User: The target is holo-[acyl-carrier-protein] synthase from Betaproteobacteria.

Target sequence: MIVGIGTDVVVIARMRALYDRWGDRLVNRILGEQERQVFQARLGRGQAGLARAVSYLAKRFAAKEAVGKALGCGLSSPMSLHSLQVLNNAAGAPQAVAQKGLASYLSERGLVVHISVSDEQDLAQAFAIVESQPPLSSH

Starting minibinder: NSSSSSSSKELFEVIQEFRLIMRIFPDVIENDNDDYKRYLDEFVETGNEEDASKLMDEIVEIFFALDD

Computed backbone of the complex, before any changes:
Amino acid sequence: MIVGIGTDVVVIARMRALYDRWGDRLVNRILGEQERQVFQARLGRGQAGLARAVSYLAKRFAAKEAVGKALGCGLSSPMSLHSLQVLNNAAGAPQAVAQKGLASYLSERGLVVHISVSDEQDLAQAFAIVESQPPLSSH
Amino acid sequence: NSSSSSSSKELFEVIQEFRLIMRIFPDVIENDNDDYKRYLDEFVETGNEEDASKLMDEIVEIFFALDD
């Protein structure tokens, strides 16, 4: 059963302007450890790498905002910018990976988070669904 | 009034950048909606891009200092 939805949009040029001013301090605020590794790897590929790194940053922020809206708590406990990482699976699809307190919160309530992330021109867009699952199999 | 249009776009973008900052740092401001509104109101009252940009720098440094 779907129990929440959320969407968010970030203008990538605005995220770029913030990154140009505050650099790694901004990145560390938004991204968790594994996400930071991806950002740095993209950044190291020259000017095209910078654009891809900033798009990655914007998409991850949009996704975390969308999840917070879908949960109904925004970026307040149990959500924070670091309680969730958005990491690609083996097929290259982004997945919401809950950390510590958020992971416990979701597990205790039988909640699963689904996300979709994309960018078009200068917009990073995220969509999130929170789904309730039965706490016990009824088999 | 193309010069005015260019200047208006620049201030508008600084305001939008600050709105994005406020979305990035909500937990630092400790749930006081009046503090958020006051910062935004102060920001728009600067009336030009240069003063708005300087105020943004000052506020963001406070946010980062509080974030340790």
């Amino acid at each position: 059963m779907i129990v929440g939805i959320g969407t968010d949009v970030v203008v990538i040029a605005r995220m770029r302007a913030l990154y140009d001013r505050w650099g790694d301090r901004l990145v560390n605020r938004i991204l968790g450890e594994q996400e930071r590794q991806v950002f740095q790897a993209r950044l190291g590929r020259g000017q095209a790498g910078l654009a891809r790194a900033v798009s990655y940053l914007a998409k991850r922020f949009a996704a975390k905002e969308a999840v917070g809206k879908a949960l109904g708590c925004g970026l307040s406990s149990p959500m924070s910018l670091h309680s969730l990482q958005v990491l690609n699976n083996a097929a290259g699809a982004p997945q919401a990976v809950a950390q510590k307190g958020l992971a416990s919160y979701l597990s205790e309530r039988g909640l699963v988070v689904h996300i979709s992330v994309s960018d078009e021109q200068d917009l990073a867009q995220a969509f999130a669904i929170v789904e309730s699952q039965p706490p016990l199999s009824s088999h | 009034n193309s010069s005015s249009s260019s200047s208006s776009k620049e201030l508008f973008e600084v305001i939008q950048e600050f709105r994005l900052i406020m979305r990035i740092f909500p937990d630092v401001i400790e749930n006081d909606n009046d503090d958020y509104k006051r910062y935004l109101d102060e920001f728009v009252e600067t009336g030009n891009e240069e003063d708005a940009s300087k105020l943004m720098d000052e506020i963001v440094e406070i946010f980062f200092a509080l974030d340790d």

Reply: All structures and binding changes discussed here are computed predictions rather than experimental observations.

User: The first step is E17D+M56L. The binder's Glu17 rests against the target's Arg14 and Ala17, and its Met56 against the target's Trp22. What happens?

Reply: The pair is predicted to be harmless, with no clear gain. Asp17 touches the target's Leu18 and forms a salt bridge with Arg14, while the binder's Glu13 loses its own bridge to that arginine. Leu56 still meets Trp22. One charge pair seems simply to substitute for another, and the starting design remains the template.

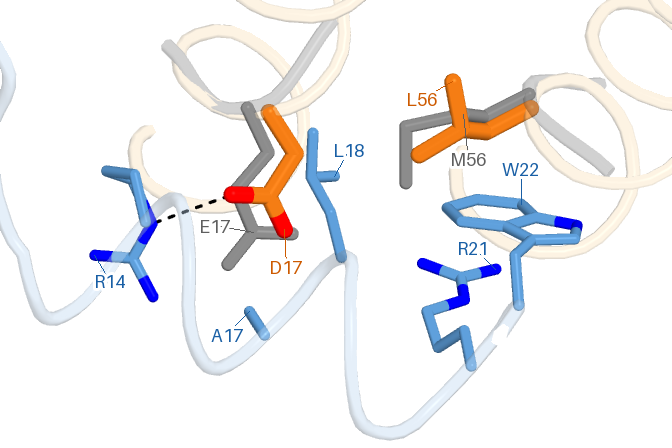
E17D+M56L near the target's Arg14, Leu18 and Trp22, with old side chains gray, new ones orange and target residues blue. In every panel, a dashed line is a polar contact in that particular model; the text counts only contacts that most of the models share.

User: What about L20F+I24P? In the first helix, Leu20 nestles among the target's Arg14, Met15, Leu18 and Phe61. Ile24 contacts the target's Leu26, Ile30 and Phe61, with a backbone hydrogen bond to Arg29.

Reply: This is predicted to diminish binding severely, and the template stays. No reliable bound arrangement emerges. Phenylalanine may crowd the hydrophobic patch, and proline may distort the helix, but their effects cannot be separated.

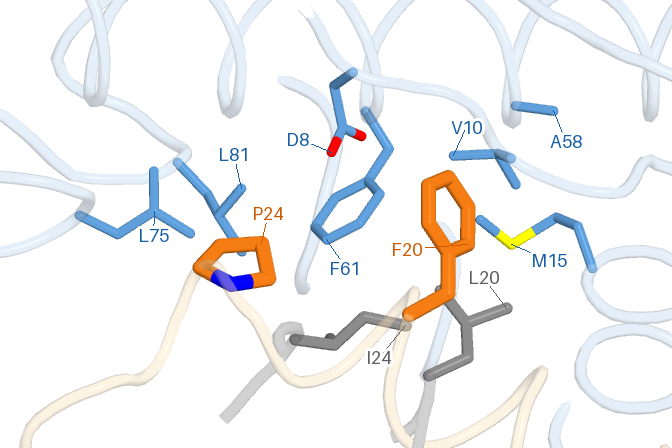
L20F+I24P laid onto the earlier design's pose, near the target's Val10, Met15 and Phe61.

User: Next is P26A+D34K. The binder's Pro26 touches the target's Leu75, while Asp34 sits in a loop without steady target contact.

Reply: Together they are predicted to boost binding, so this becomes the template. Neither new residue holds a steady contact, which leaves the gain unexplained at the interface. Alanine may suit the first helix better than proline, though the loop's charge reversal could also matter.

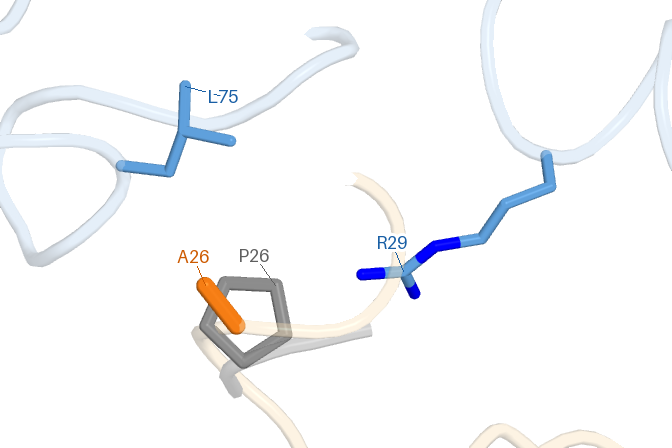
P26A beside the target's Arg29 and Leu75.

User: And I15G+A65E? These binder residues lie in the first and third helices, and neither steadily touches the target.

Reply: The step is predicted to be harmless but is not carried forward. Both positions remain out of contact, which probably explains the tolerance. Elsewhere, small shifts may offset each other: the binder's Glu17 gains a salt bridge to the target's Arg21, while its Arg23 loses a hydrogen bond to the target's Val9 backbone.

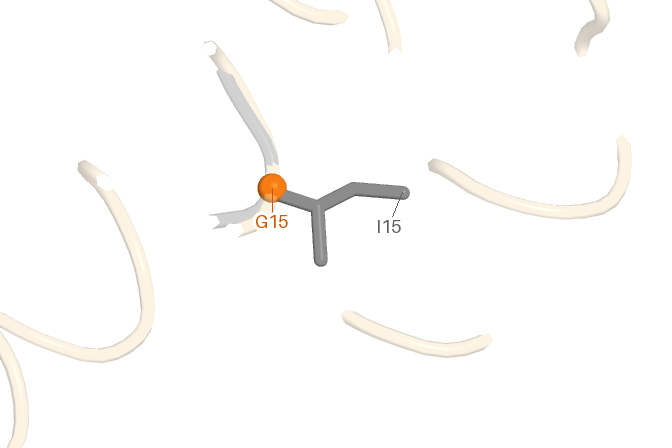
I15G, with no target residue close enough to be drawn.

User: How does D27S+F64L fare? Asp27 forms a salt bridge with the target's Arg29, and Phe64, in the third helix, lies against the target's Trp22 and Arg25.

Reply: Binding is predicted to stay about level, and the template stands. Ser27 hydrogen-bonds to Arg29, perhaps partly replacing the charge pair. Leu64 keeps Arg25 but no longer reaches Trp22, a loss that appears affordable in this combination.

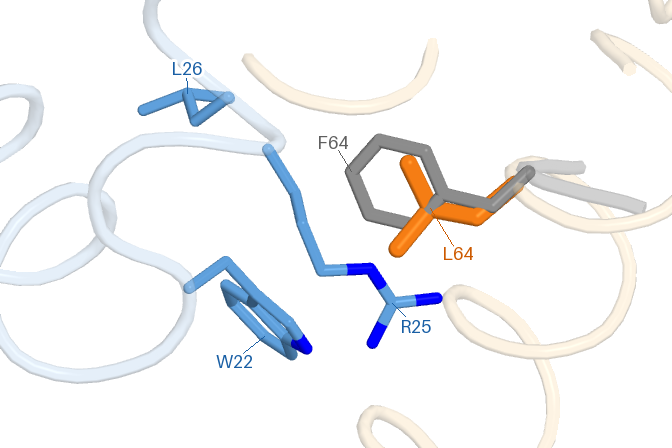
F64L near the target's Trp22, Arg25 and Leu26.

User: Now R23V+E61W. The binder's Arg23 forms salt bridges with the target's Asp8 and Glu65, hydrogen-bonds to the Val9 backbone and leans on Phe61. The binder's Glu61 pairs with the target's Arg25.

Reply: These replacements are predicted to be very harmful and are dropped. The complex is too uncertain to assign contacts. Both remove a charge that complements the target, and valine is also too short to reach the acidic site, so either could be responsible.

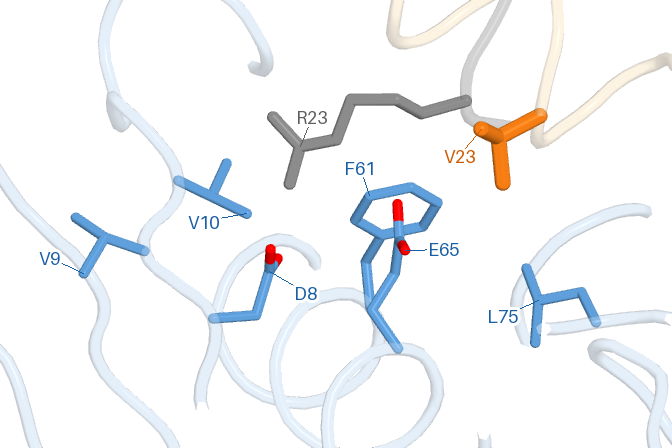
R23V near the target's Asp8, Val9, Phe61 and Glu65.

User: What of L20H+E61D? Leu20 sits in its hydrophobic patch, which in this template includes the target's Val10, and the binder's Glu61 bridges to the target's Arg25.

Reply: Binding is predicted to diminish sharply, with no dependable placement of the binder, so the template holds. Polar histidine probably suits those greasy surroundings poorly. Aspartate keeps the negative charge but shortens its reach, which may add to the loss.

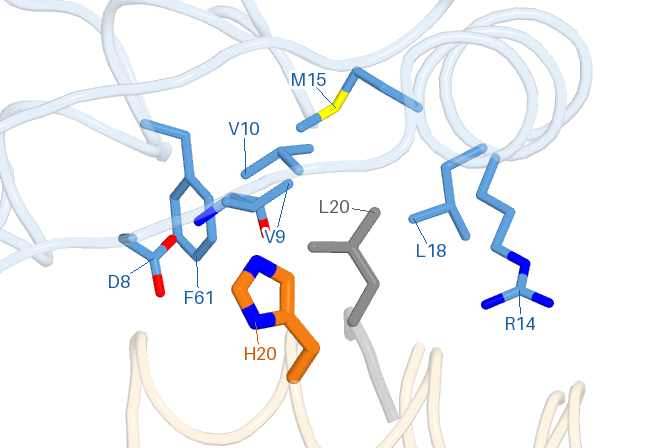
L20H among the target's Val10, Met15, Leu18 and Phe61.

User: Then R23N+V60A. The binder's Arg23 engages the target's Asp8 and Glu65, and its Val60 rests on the target's Trp22.

Reply: The pair is predicted to be highly harmful and is set aside. It yields no trustworthy complex. Asparagine can hydrogen-bond but lacks the length and charge suited to those acids, while alanine would cover less of the tryptophan.

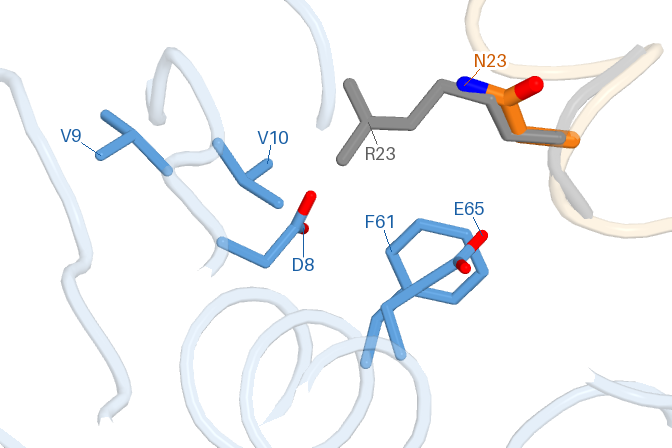
R23N near the target's Asp8, Phe61 and Glu65.

User: What does E17F+I21D do? The binder's Glu17 lies by the target's Arg14 and Ala17, and its Ile21 contacts the target's Leu18 and Trp22.

Reply: It is predicted to diminish binding greatly, leaving the template in place. The binder's position becomes uncertain. Aspartate would push a charge against hydrophobic side chains, and phenylalanine removes an acid from an arginine-rich area. Both are plausible costs.

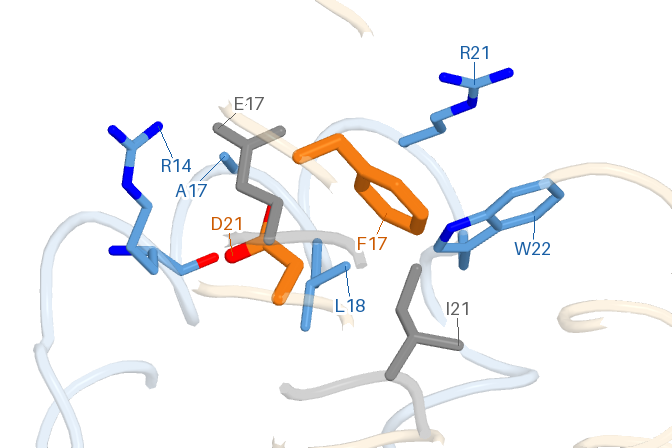
E17F+I21D near the target's Arg14, Leu18, Arg21 and Trp22.

User: Consider R23H+F25R. The binder's Arg23 reaches the target's Asp8 and Glu65, while its Phe25 lies against the target's Arg29.

Reply: This is predicted to be strongly harmful, and neither replacement is kept. No convincing binding mode appears. Histidine is shorter than arginine and mostly neutral, so it probably serves the acids poorly, and the binder's new Arg25 may repel the target's Arg29.

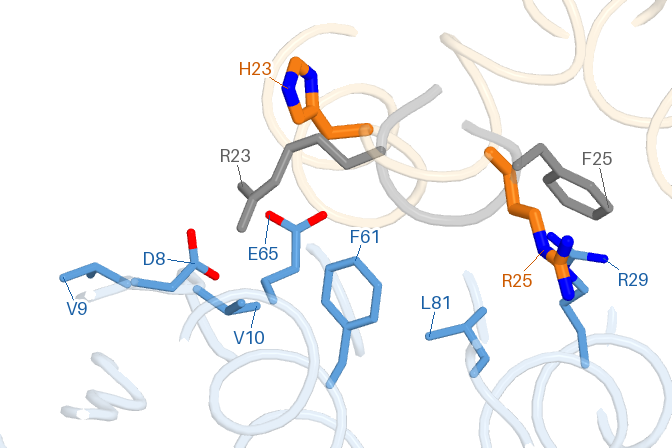
R23H+F25R laid onto the earlier design's pose, near the target's Asp8, Arg29 and Glu65.

User: How about R23K+D67E? The binder's Arg23 has those same acidic partners, and Asp67, in its third helix, touches the target's Arg29 and forms a salt bridge with it.

Reply: The combination is predicted to be helpful and becomes the template. Lys23 keeps the salt bridge to the target's Asp8 and lies against Phe61 and Glu65, though the Glu65 bridge and Val9 hydrogen bond are gone. Glu67 still pairs with Arg29. A long, positive side chain at 23 appears sufficient, but the contacts do not explain the gain or show which replacement provides it.

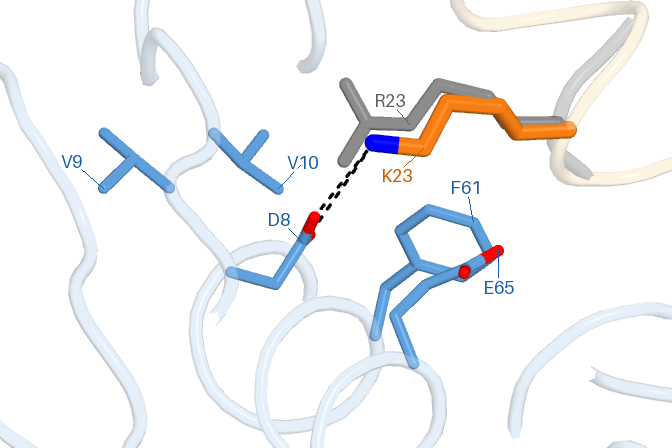
R23K near the target's Asp8, Val9, Phe61 and Glu65.

User: Next comes Q16R+D27P. The binder's Gln16 touches the target's Arg14, and its Asp27 pairs with the target's Arg29.

Reply: Predicted binding diminishes, so the template is retained. Arg16 still touches Arg14 but brings like charges together. Pro27 meets the target's Leu75 and gives up the salt bridge, and the binder's Leu20 slips off the target's Val10. A poorer charge match is a likely contributor.

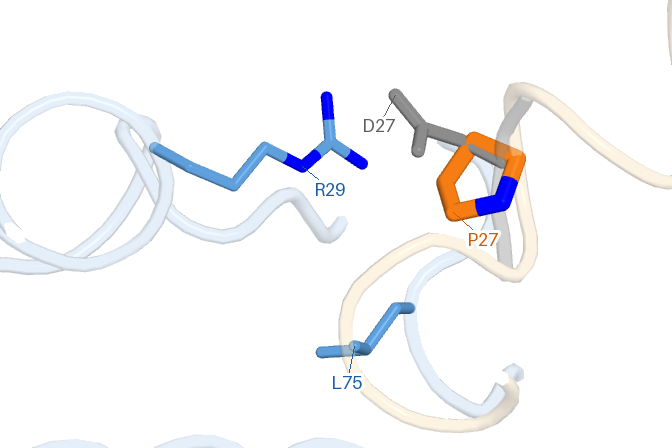
D27P between the target's Arg29 and Leu75.

User: What does E17D+M56L do on this template? The binder's Glu17 now touches the target's Arg14, Ala17 and Leu18 and bridges to Arg21. Met56 rests on the target's Trp22.

Reply: Here it is predicted to be harmful and is not adopted. Asp17 pairs with Arg14 and touches Leu18 but misses Arg21, while Leu56 keeps Trp22. The starting design had no bridge from position 17 to Arg21 to lose, which may explain the different result.

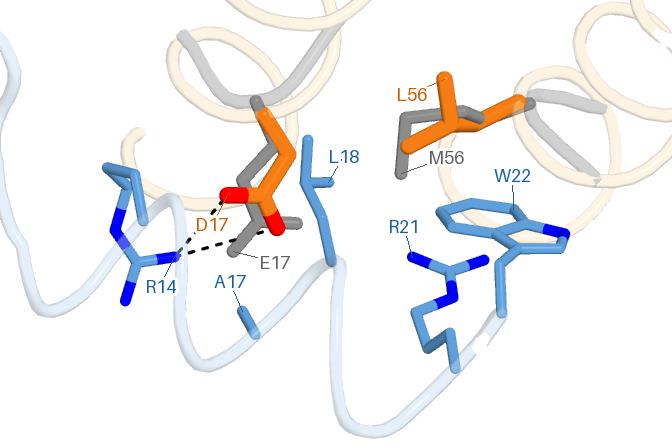
E17D+M56L near the target's Arg14, Arg21 and Trp22.

User: And E17D+T46A? Glu17 has the contacts just described, and Thr46, in the binder's second helix, makes no steady target contact.

Reply: This is predicted to diminish binding, and the template carries on. Asp17 again trades the target's Arg21 for Arg14, and the binder's Glu13 loses its Arg14 bridge. Ala46 stays off the interface, so suspicion falls on the shorter acid, although an effect on the binder's fold is possible.

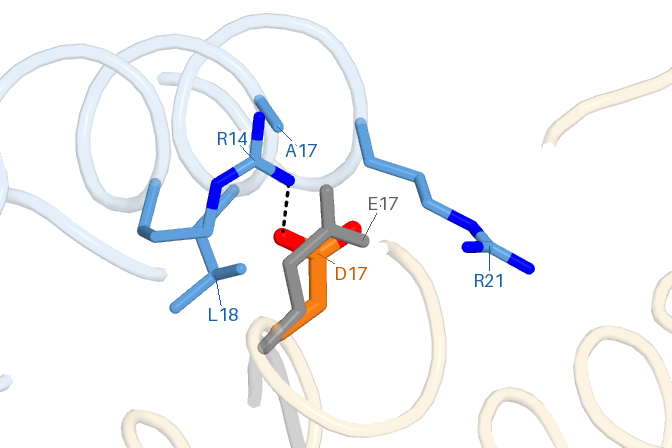
E17D near the target's Arg14, Ala17, Leu18 and Arg21.

User: What about E17D+D27P? The binder's Glu17 and Asp27 form salt bridges with the target's Arg21 and Arg29, respectively.

Reply: The pair is predicted to be harmless, without displacing the template. Asp17 takes over the target's Arg14 from the binder's Glu13, Pro27 touches the target's Leu75, and the binder's Ile24 shifts from the target's Leu26 to Arg29. These contacts do not clearly explain the tolerance, but the original bridges seem dispensable in some combinations.

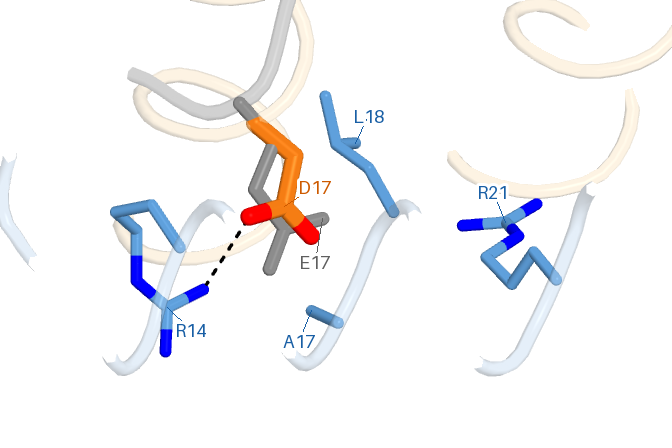
E17D beside the target's Arg14, Leu18 and Arg21.

User: Now D27P+N33D. The binder's Asp27 pairs with the target's Arg29, and Asn33 is a loop residue with no steady target contact.

Reply: The step is predicted to be harmful, so it is discarded. Pro27 again exchanges Arg29 for the target's Leu75, and Asp33 finds no partner. The lost bridge may contribute, but since proline is tolerated alongside E17D, its cost seems to depend on context.

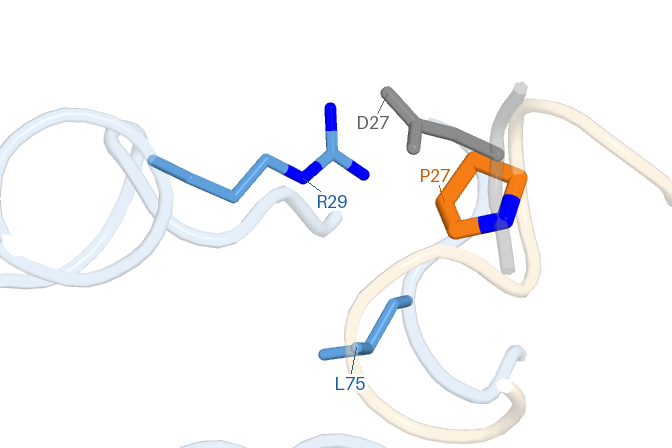
D27P near the target's Arg29 and Leu75.

User: How does D57E+F64L turn out? In the third helix, Asp57 bridges to the target's Arg21, and Phe64 contacts the target's Trp22 and Arg25.

Reply: Binding is predicted to diminish, and the template is unchanged. Glu57 keeps the bridge and lies against Arg21 and Trp22, while Leu64 loses Trp22. F64L is tolerated with D27S on an earlier template, so the longer acid or the new context may be responsible. The contacts do not settle it.

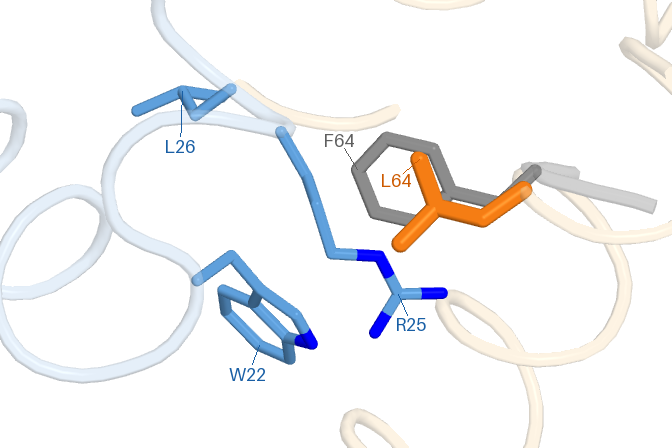
F64L beside the target's Trp22 and Arg25.

User: And E13L+F25W? The binder's Glu13 pairs with the target's Arg14, and its Phe25 lies on the target's Arg29.

Reply: These are predicted to be harmless, and the template stays. Leu13 only grazes Arg14, but the binder's Glu17 picks up that salt bridge. Trp25 contacts the target's Leu26 and Arg29, while the binder's Ile24 loses Leu26 and its Met56 loses the target's Trp22. Gains and losses appear to balance.

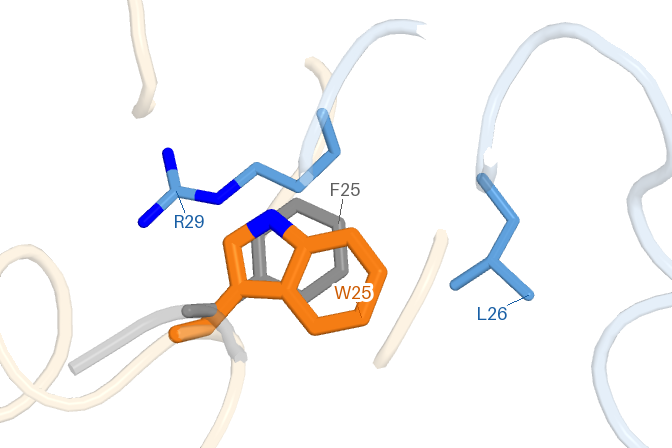
F25W near the target's Leu26 and Arg29.

User: Which design comes out best, and what does this target want?

Reply: The best carries P26A+D34K and R23K+D67E, and is predicted to bind better than the start, with a confidently modelled interface.

Final sequence: NSSSSSSSKELFEVIQEFRLIMKIFADVIENDNKDYKRYLDEFVETGNEEDASKLMDEIVEIFFALED

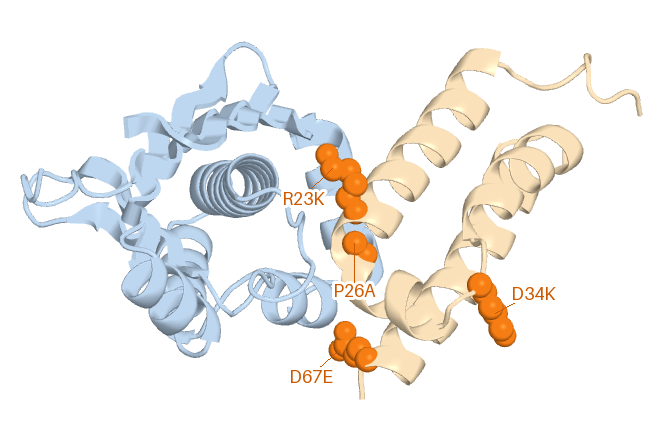
The final complex, with the target pale blue, the binder pale orange and side chains that differ from the start as orange spheres.

The predictions favor a hydrophobic center ringed by complementary charges, though paired replacements leave individual contributions uncertain. The binder's aliphatic Leu20, Ile21 and Ile24 cover the patch around the target's Met15, Leu18, Leu26 and Phe61, while its Met56, Val60 and Phe64 surround the target's Trp22. Binder position 23 favors a long, positive side chain facing the target's Asp8 and Glu65.

The target's arginines favor acidic partners on the binder: Glu13 or Glu17 for Arg14, Glu17 and Asp57 for Arg21, Glu61 for Arg25, and Asp27 and Glu67 for Arg29. Binder position 25 accommodates either phenylalanine or tryptophan against Arg29.

The predictions argue against polar residues, extra bulk or proline at binder positions 20, 21 and 24, short or neutral side chains at 23, and positive charges facing the target's arginines. Aspartate at 17 and proline at 27 appear only in designs predicted to bind about as well or worse.